# Fitting a minibinder to a WapI family immunity protein

How can a small protein cover exposed tryptophans and aliphatic side chains while accommodating the charges scattered around them? That is the problem posed by this site on a WapI family immunity protein from Erwinia aphidicola.

Target sequence: MFEINDDNLRFSVTPFERITDNDIDPITHTWDWIKVYIEFAVIGLTSQFETSFTVGELTELKASVKKVQAALENHATTNVIFDSLERQISITFGTLTGSDGVSVSLILRPEGHLESAEITYTFFIDQSYFDGIFARINKMISWQN

Starting binder, 75 residues: SDDDLPEVTFEISDEEQMVRALRSALEVAQESGRPARVHFRVRDDGGEIKEPTFIVRPDMRFRTLHSTLRAVLRQ

Predicted structure:
């Protein structure tokens, strides 16, 4: 379990299968799909479900998180949104006015359709979280069966 | 009846347009609560056009629709 794991929140994204695309982008494999298991747990609420991301999406997410890290370091304001192609995961990162923290707003939809339950949750991270976040994104991008 | 289904056409000439067309097709079906008849007009690098037609259901996953369209275009 990794990505965010503290006393009040467990949020993890665990890769378990790669579906290789040999057609569109055989050199960079940006259209490979990484299937993941999502775990979310706070007091009073747990959710577990499967979703998937393309390597291209994860690469863009990584670039976006680098922008957030740089904005925090430079005391600049930023707001970055990741909305997955499956629309099951949305993550918004924003730098906080007057603090050294980053707000992270999750929208989780266990199913990929309109009638899915929707979980919203906001938490805060600081500079110390970024290395772990990058390591987990890289683990998904490099996942092999 | 089937003649009442939402019907739309999307032009696709690159990957970005394909992603937008597939997401929009899903939105049409989801917003109506009904299947949508979707024509994808896809232009390849040589200018050749293929125009497969799909019935897109509200509960389809993006990944499934994407892989199915690509499989059809490979033929």

The binder meets the target mainly through two helices. Each trial swaps binder residues in the working design, the best so far. All structures here are computed, so read every binding effect as a prediction rather than a measurement.

## Trial 1: tryptophan in place of Glu15, asparagine in place of Arg63

Problem: Is this variant a predicted gain or loss for binding?

Solution: Seemingly a loss. Glu15, in helix 1, ordinarily hydrogen-bonds to target Trp31. Arg63, in helix 2, rests on target Ile19 and Trp33, hydrogen-bonds to Ser52 and pairs with Glu86. The variant cannot be placed reliably, and either swap could be responsible.

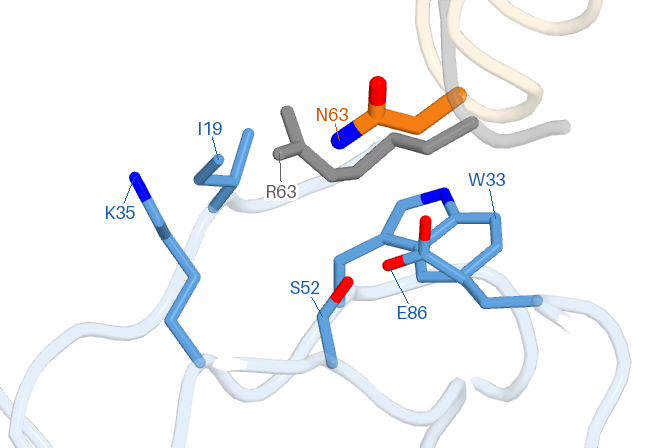
Asparagine (new, orange) in place of Arg63 (old, gray), with target Ile19, Trp33 and Glu86 (blue). These views use one predicted model apiece and draw its polar contacts as dashes; some don't hold up in repeat predictions, and the text doesn't count them.

## Trial 2: tyrosine in place of Glu31, lysine in place of Phe62

Problem: Do these swaps improve predicted affinity?

Solution: No, it is poorer. Glu31 only grazes target Leu114, but Phe62, in helix 2, lies against target Trp33, Leu85 and Glu86. A charge may suit that largely greasy patch badly, though no dependable pose emerges.

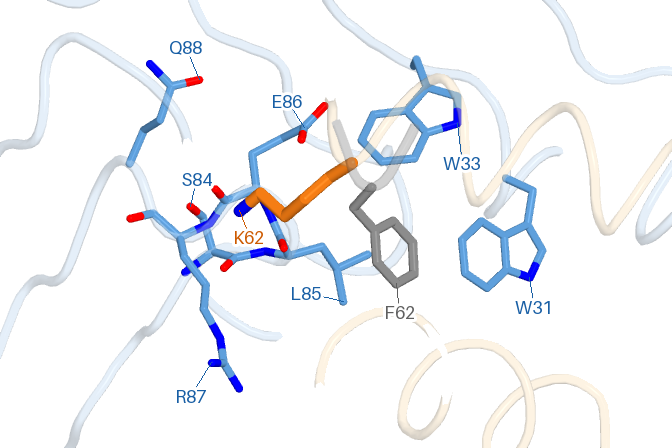
Lysine in place of Phe62, overlaid on the earlier pose near target Trp33 and Leu85.

## Trial 3: glutamine in place of Glu31, leucine in place of Arg63

Problem: Could this pair tighten the modeled hold?

Solution: No, it stays similar, and neither swap is kept. Gln31 still grazes target Leu114. Leu63 retains packing against target Ile19 and Trp33 without the Glu86 salt bridge, suggesting that charge is dispensable here.

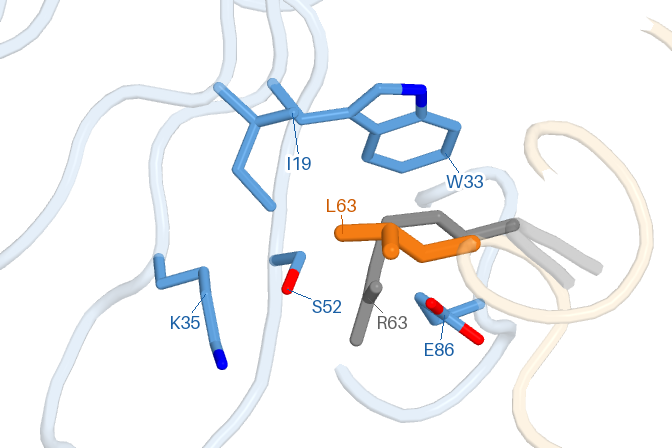
Leucine in place of Arg63, with target Ile19, Trp33 and Glu86.

## Trial 4: aspartate in place of both Glu27 and Phe62

Problem: Would you expect a gain or a loss?

Solution: A predicted loss, with no trustworthy pose. Glu27, in helix 1, normally pairs with target Arg87, and aspartate shortens its reach. Asp62 would replace hydrophobic packing with a negative charge beside target Glu86, a plausible source of repulsion.

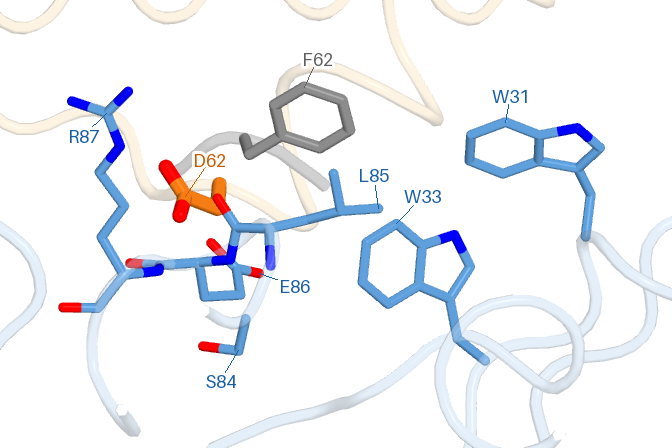
Aspartate in place of Phe62, overlaid on the earlier pose near target Trp33 and Glu86.

## Trial 5: glutamine in place of Glu15, proline in place of Arg23

Problem: Is computed affinity better than the working design's?

Solution: No, poorer, and the placement is uncertain. Arg23 lies along target Arg87 and forms a salt bridge with target Asp83. Proline cannot make that bridge and may distort helix 1, while Gln15 removes a charge beside target Trp31.

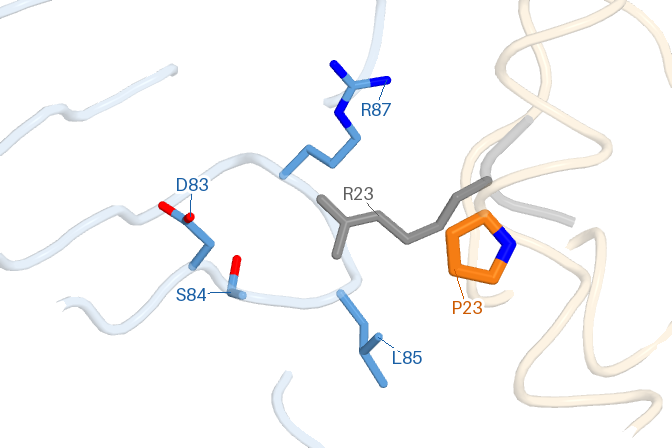
Proline in place of Arg23, with target Asp83 and Arg87.

## Trial 6: phenylalanine in place of both His66 and Ser67

Problem: Could these helix 2 swaps give a tighter hold?

Solution: Yes, a far tighter predicted hold, and both are kept. His66 touches only target Trp31, whereas Phe66 also reaches Ile24 and Trp33. Ser67 has no steady partner, whereas Phe67 meets target Ile19 and Trp33. Together the rings probably bury more hydrophobic surface.

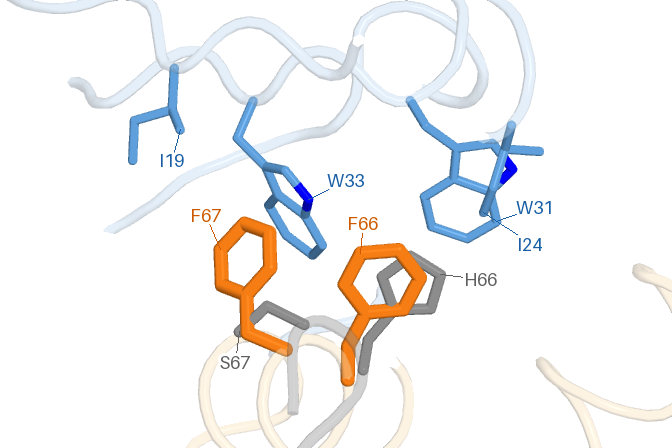
Phenylalanines in place of His66 and Ser67, with target Ile19, Ile24, Trp31 and Trp33.

## Trial 7: glutamine in place of Glu15, lysine in place of Glu27

Problem: In your view, is this a gain or a loss?

Solution: A large predicted loss, without a reliable pose. Lysine would turn Glu27's attraction to target Arg87 into repulsion. Gln15 may also disturb the contact with target Trp31.

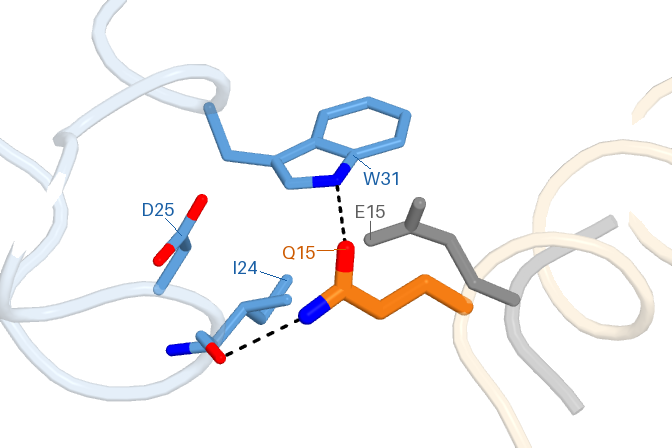
Glutamine in place of Glu15, with target Ile24 and Trp31.

## Trial 8: lysine in place of Arg61, methionine in place of Arg63

Problem: Does this pair improve predicted affinity?

Solution: Yes, and both swaps join the working design. Loop residue 61 stays against target Glu86, shifting its hydrogen bond from the target's Glu111 backbone to Gln88. Met63 gives up the Glu86 salt bridge but covers target Ile19 as well as Trp33. Removing a positive charge near target Lys35 may help, although the leucine variant does that without improving.

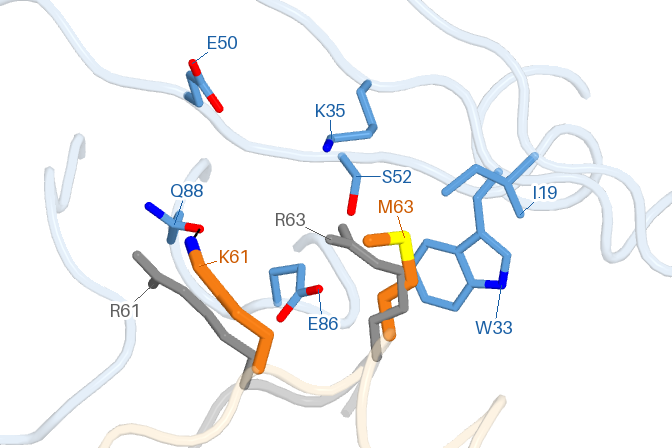
Lysine in place of Arg61 and methionine in place of Arg63, with target Ile19, Trp33, Glu86 and Gln88.

## Trial 9: threonine in place of Val19, valine in place of Phe67

Problem: Could these swaps tighten the computed hold?

Solution: No, it stays similar, and neither is adopted. Thr19, in helix 1, merely brushes target Trp31, where valine packs. Val67 loses most of the ring's contact with target Ile19, Asp21 and Trp33. These thinner contacts do not explain the unchanged outcome.

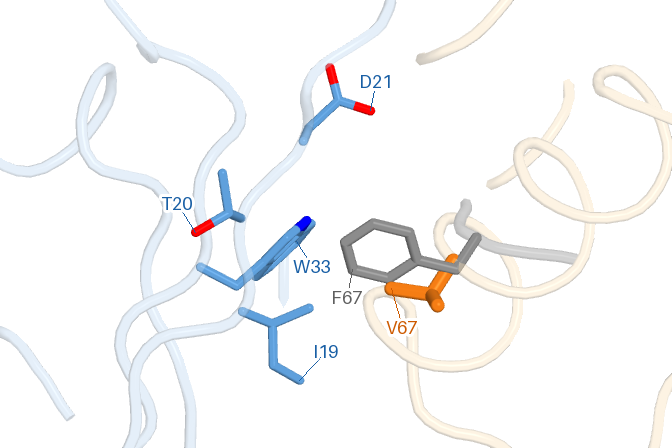
Valine in place of Phe67, with target Ile19, Asp21 and Trp33.

## Trial 10: glutamate in place of Lys61, tyrosine in place of Phe62

Problem: Is this a gain or a loss for modeled binding?

Solution: Seemingly a large loss. The binder shifts pose, both positions leave target Glu86, and Tyr62 only skims target Tyr37. Repulsion between the two glutamates, or difficulty accommodating the hydroxyl, could drive the move.

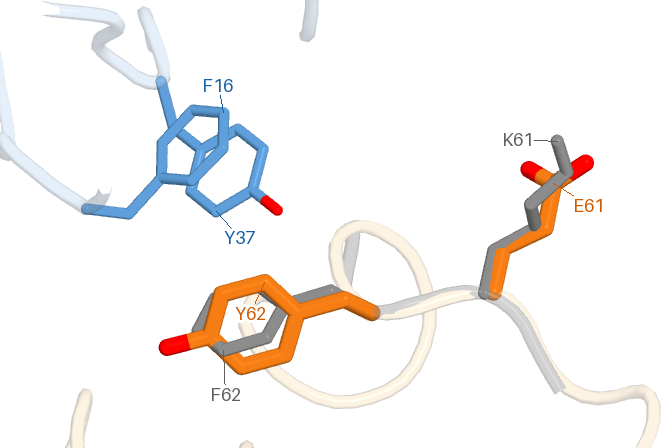
Glutamate in place of Lys61 and tyrosine in place of Phe62, with the old binder overlaid on the new pose near target Phe16 and Tyr37.

## Trial 11: methionine in place of Gln30, arginine in place of Phe67

Problem: Does this variant have better predicted affinity?

Solution: No, poorer. Position 30, in helix 1, touches the target lightly either way. Arg67 only brushes target Ile19 and Thr20, abandoning Trp33. Since the valine variant tolerates reduced packing, arginine's charge or length may be the trouble.

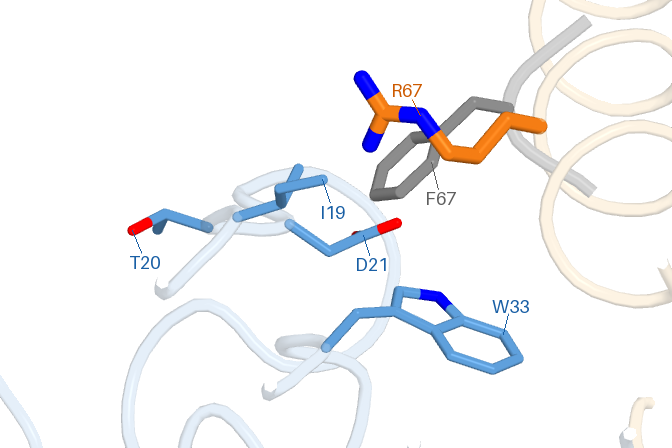
Arginine in place of Phe67, with target Ile19, Thr20 and Trp33.

## Trial 12: aspartate in place of Glu27, valine in place of Phe62

Problem: Could these smaller side chains tighten the hold?

Solution: Yes, the predicted hold is tighter, and both are kept. Glu27 has no steady partner by now, while Asp27 pairs with target Arg87. Val62 keeps target Trp33 and Glu86 but releases Leu85, which binder Val19 picks up. This suggests that Asp62 is the liability in trial 4.

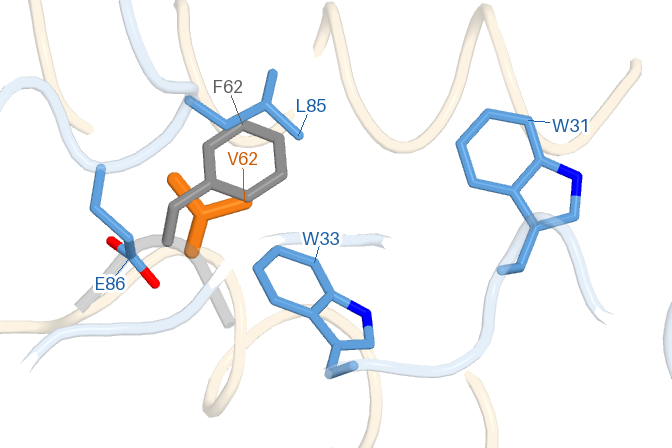
Valine in place of Phe62, with target Trp33, Leu85 and Glu86.

## Trial 13: aspartate in place of Arg23, glutamate in place of Asp27

Problem: Would you call this a gain or a loss?

Solution: A large predicted loss, with no settled pose. Arg23 now hydrogen-bonds to the backbone of target Leu85, which aspartate cannot mimic as a donor. Lengthening Asp27 may also upset its bridge to target Arg87.

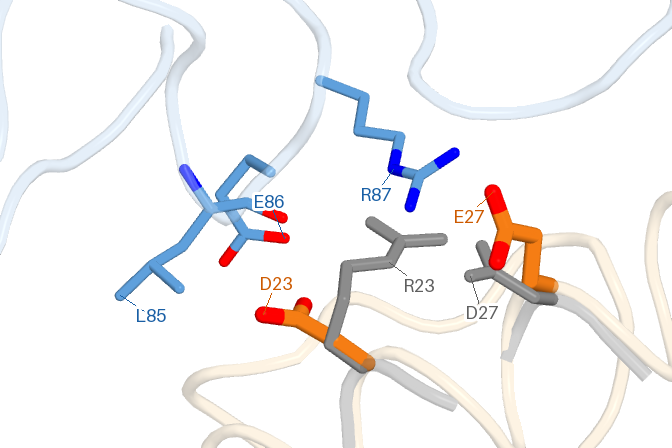
Aspartate in place of Arg23 and glutamate in place of Asp27, overlaid on the earlier pose near target Leu85 and Arg87.

## Trial 14: tyrosine in place of Arg23, isoleucine in place of Phe67

Problem: Do these swaps raise computed affinity?

Solution: No, it is far poorer. Tyr23 preserves the hydrogen bond to target Leu85, and Ile67 keeps target Ile19 and Trp33, losing Asp21. These contacts hardly explain the drop, but lost packing elsewhere might: binder Glu16, Val19 and Val62 leave target Trp31, Leu85 and Trp33, respectively.

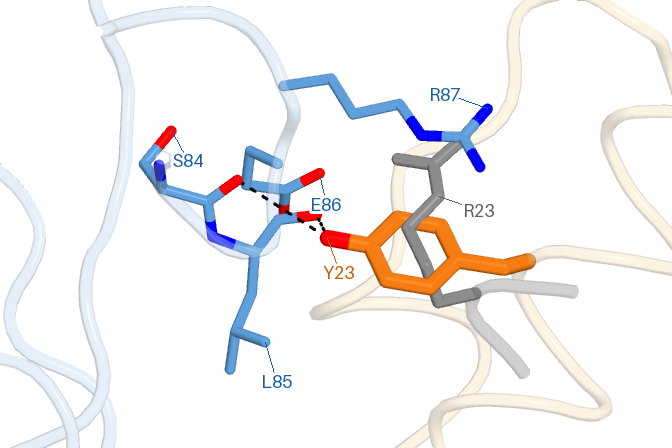
Tyrosine in place of Arg23, with target Leu85 and Arg87.

## Trial 15: asparagine in place of Asp14, phenylalanine in place of Val62

Problem: Could this pair strengthen the modeled hold?

Solution: No, it is far looser. Loop position 14 has no steady target contact in either form. Phe62 regains target Leu85 while binder Val19 loses it, and binder Glu16 leaves target Trp31. Valine may let helix 1 sit better, though an indirect effect of Asn14 remains possible.

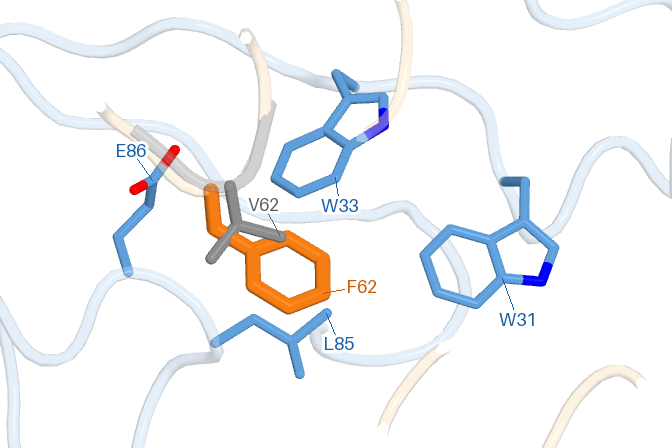
Phenylalanine in place of Val62, with target Trp31, Trp33 and Leu85.

## Trial 16: aspartate in place of Arg23, asparagine in place of Lys61

Problem: Is this a predicted gain or loss?

Solution: Seemingly a large loss, with no credible placement. The swaps remove long, positive side chains from beside target Leu85 and Glu86, probably costing both contact and electrostatic attraction.

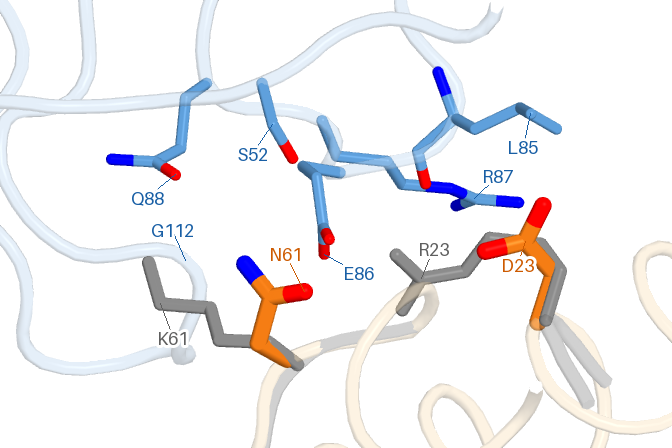
Aspartate in place of Arg23 and asparagine in place of Lys61, overlaid on the earlier pose near target Leu85, Glu86 and Arg87.

## The resulting design

The best design comes from trial 12 and carries Asp27, Lys61, Val62, Met63, Phe66 and Phe67. It is predicted to bind far better than the start, with a confidently modeled interface.

Final sequence: SDDDLPEVTFEISDEEQMVRALRSALDVAQESGRPARVHFRVRDDGGEIKEPTFIVRPDMKVMTLFFTLRAVLRQ

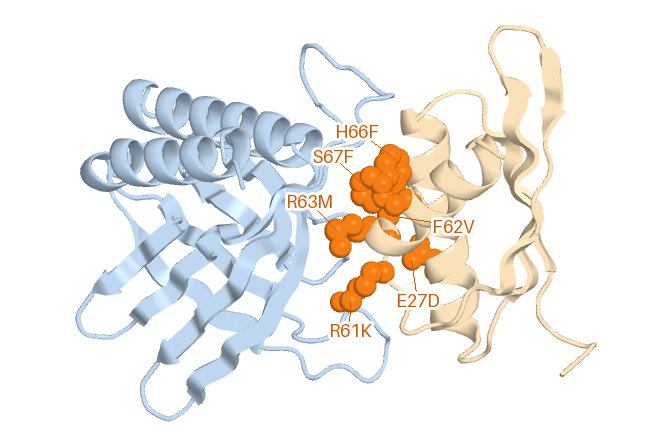
The final complex, with the target pale blue, the binder pale orange and changed side chains as orange spheres.

## What this target wants

The predictions favor a hydrophobic face on helix 2 over target Ile19, Ile24 and Trp33: compact valine at 62, flexible methionine at 63 and phenylalanines at 66 and 67. These arrive in paired swaps, so individual credit is uncertain. On helix 1, Glu15, Glu16 and Val19 cover target Trp31.

Around this core, the favored design pairs Asp27 with target Arg87, offers a hydrogen bond from Arg23 to the target's Leu85 backbone, and sets Lys61 against target Glu86. Binder Arg70 and Arg74 face the acidic patch of target Asp21 and Asp23.

The predictions disfavor variants with charge at binder position 62, arginine at 67, lysine at 27, glutamate at 61, or replacements for Glu15 or Arg23.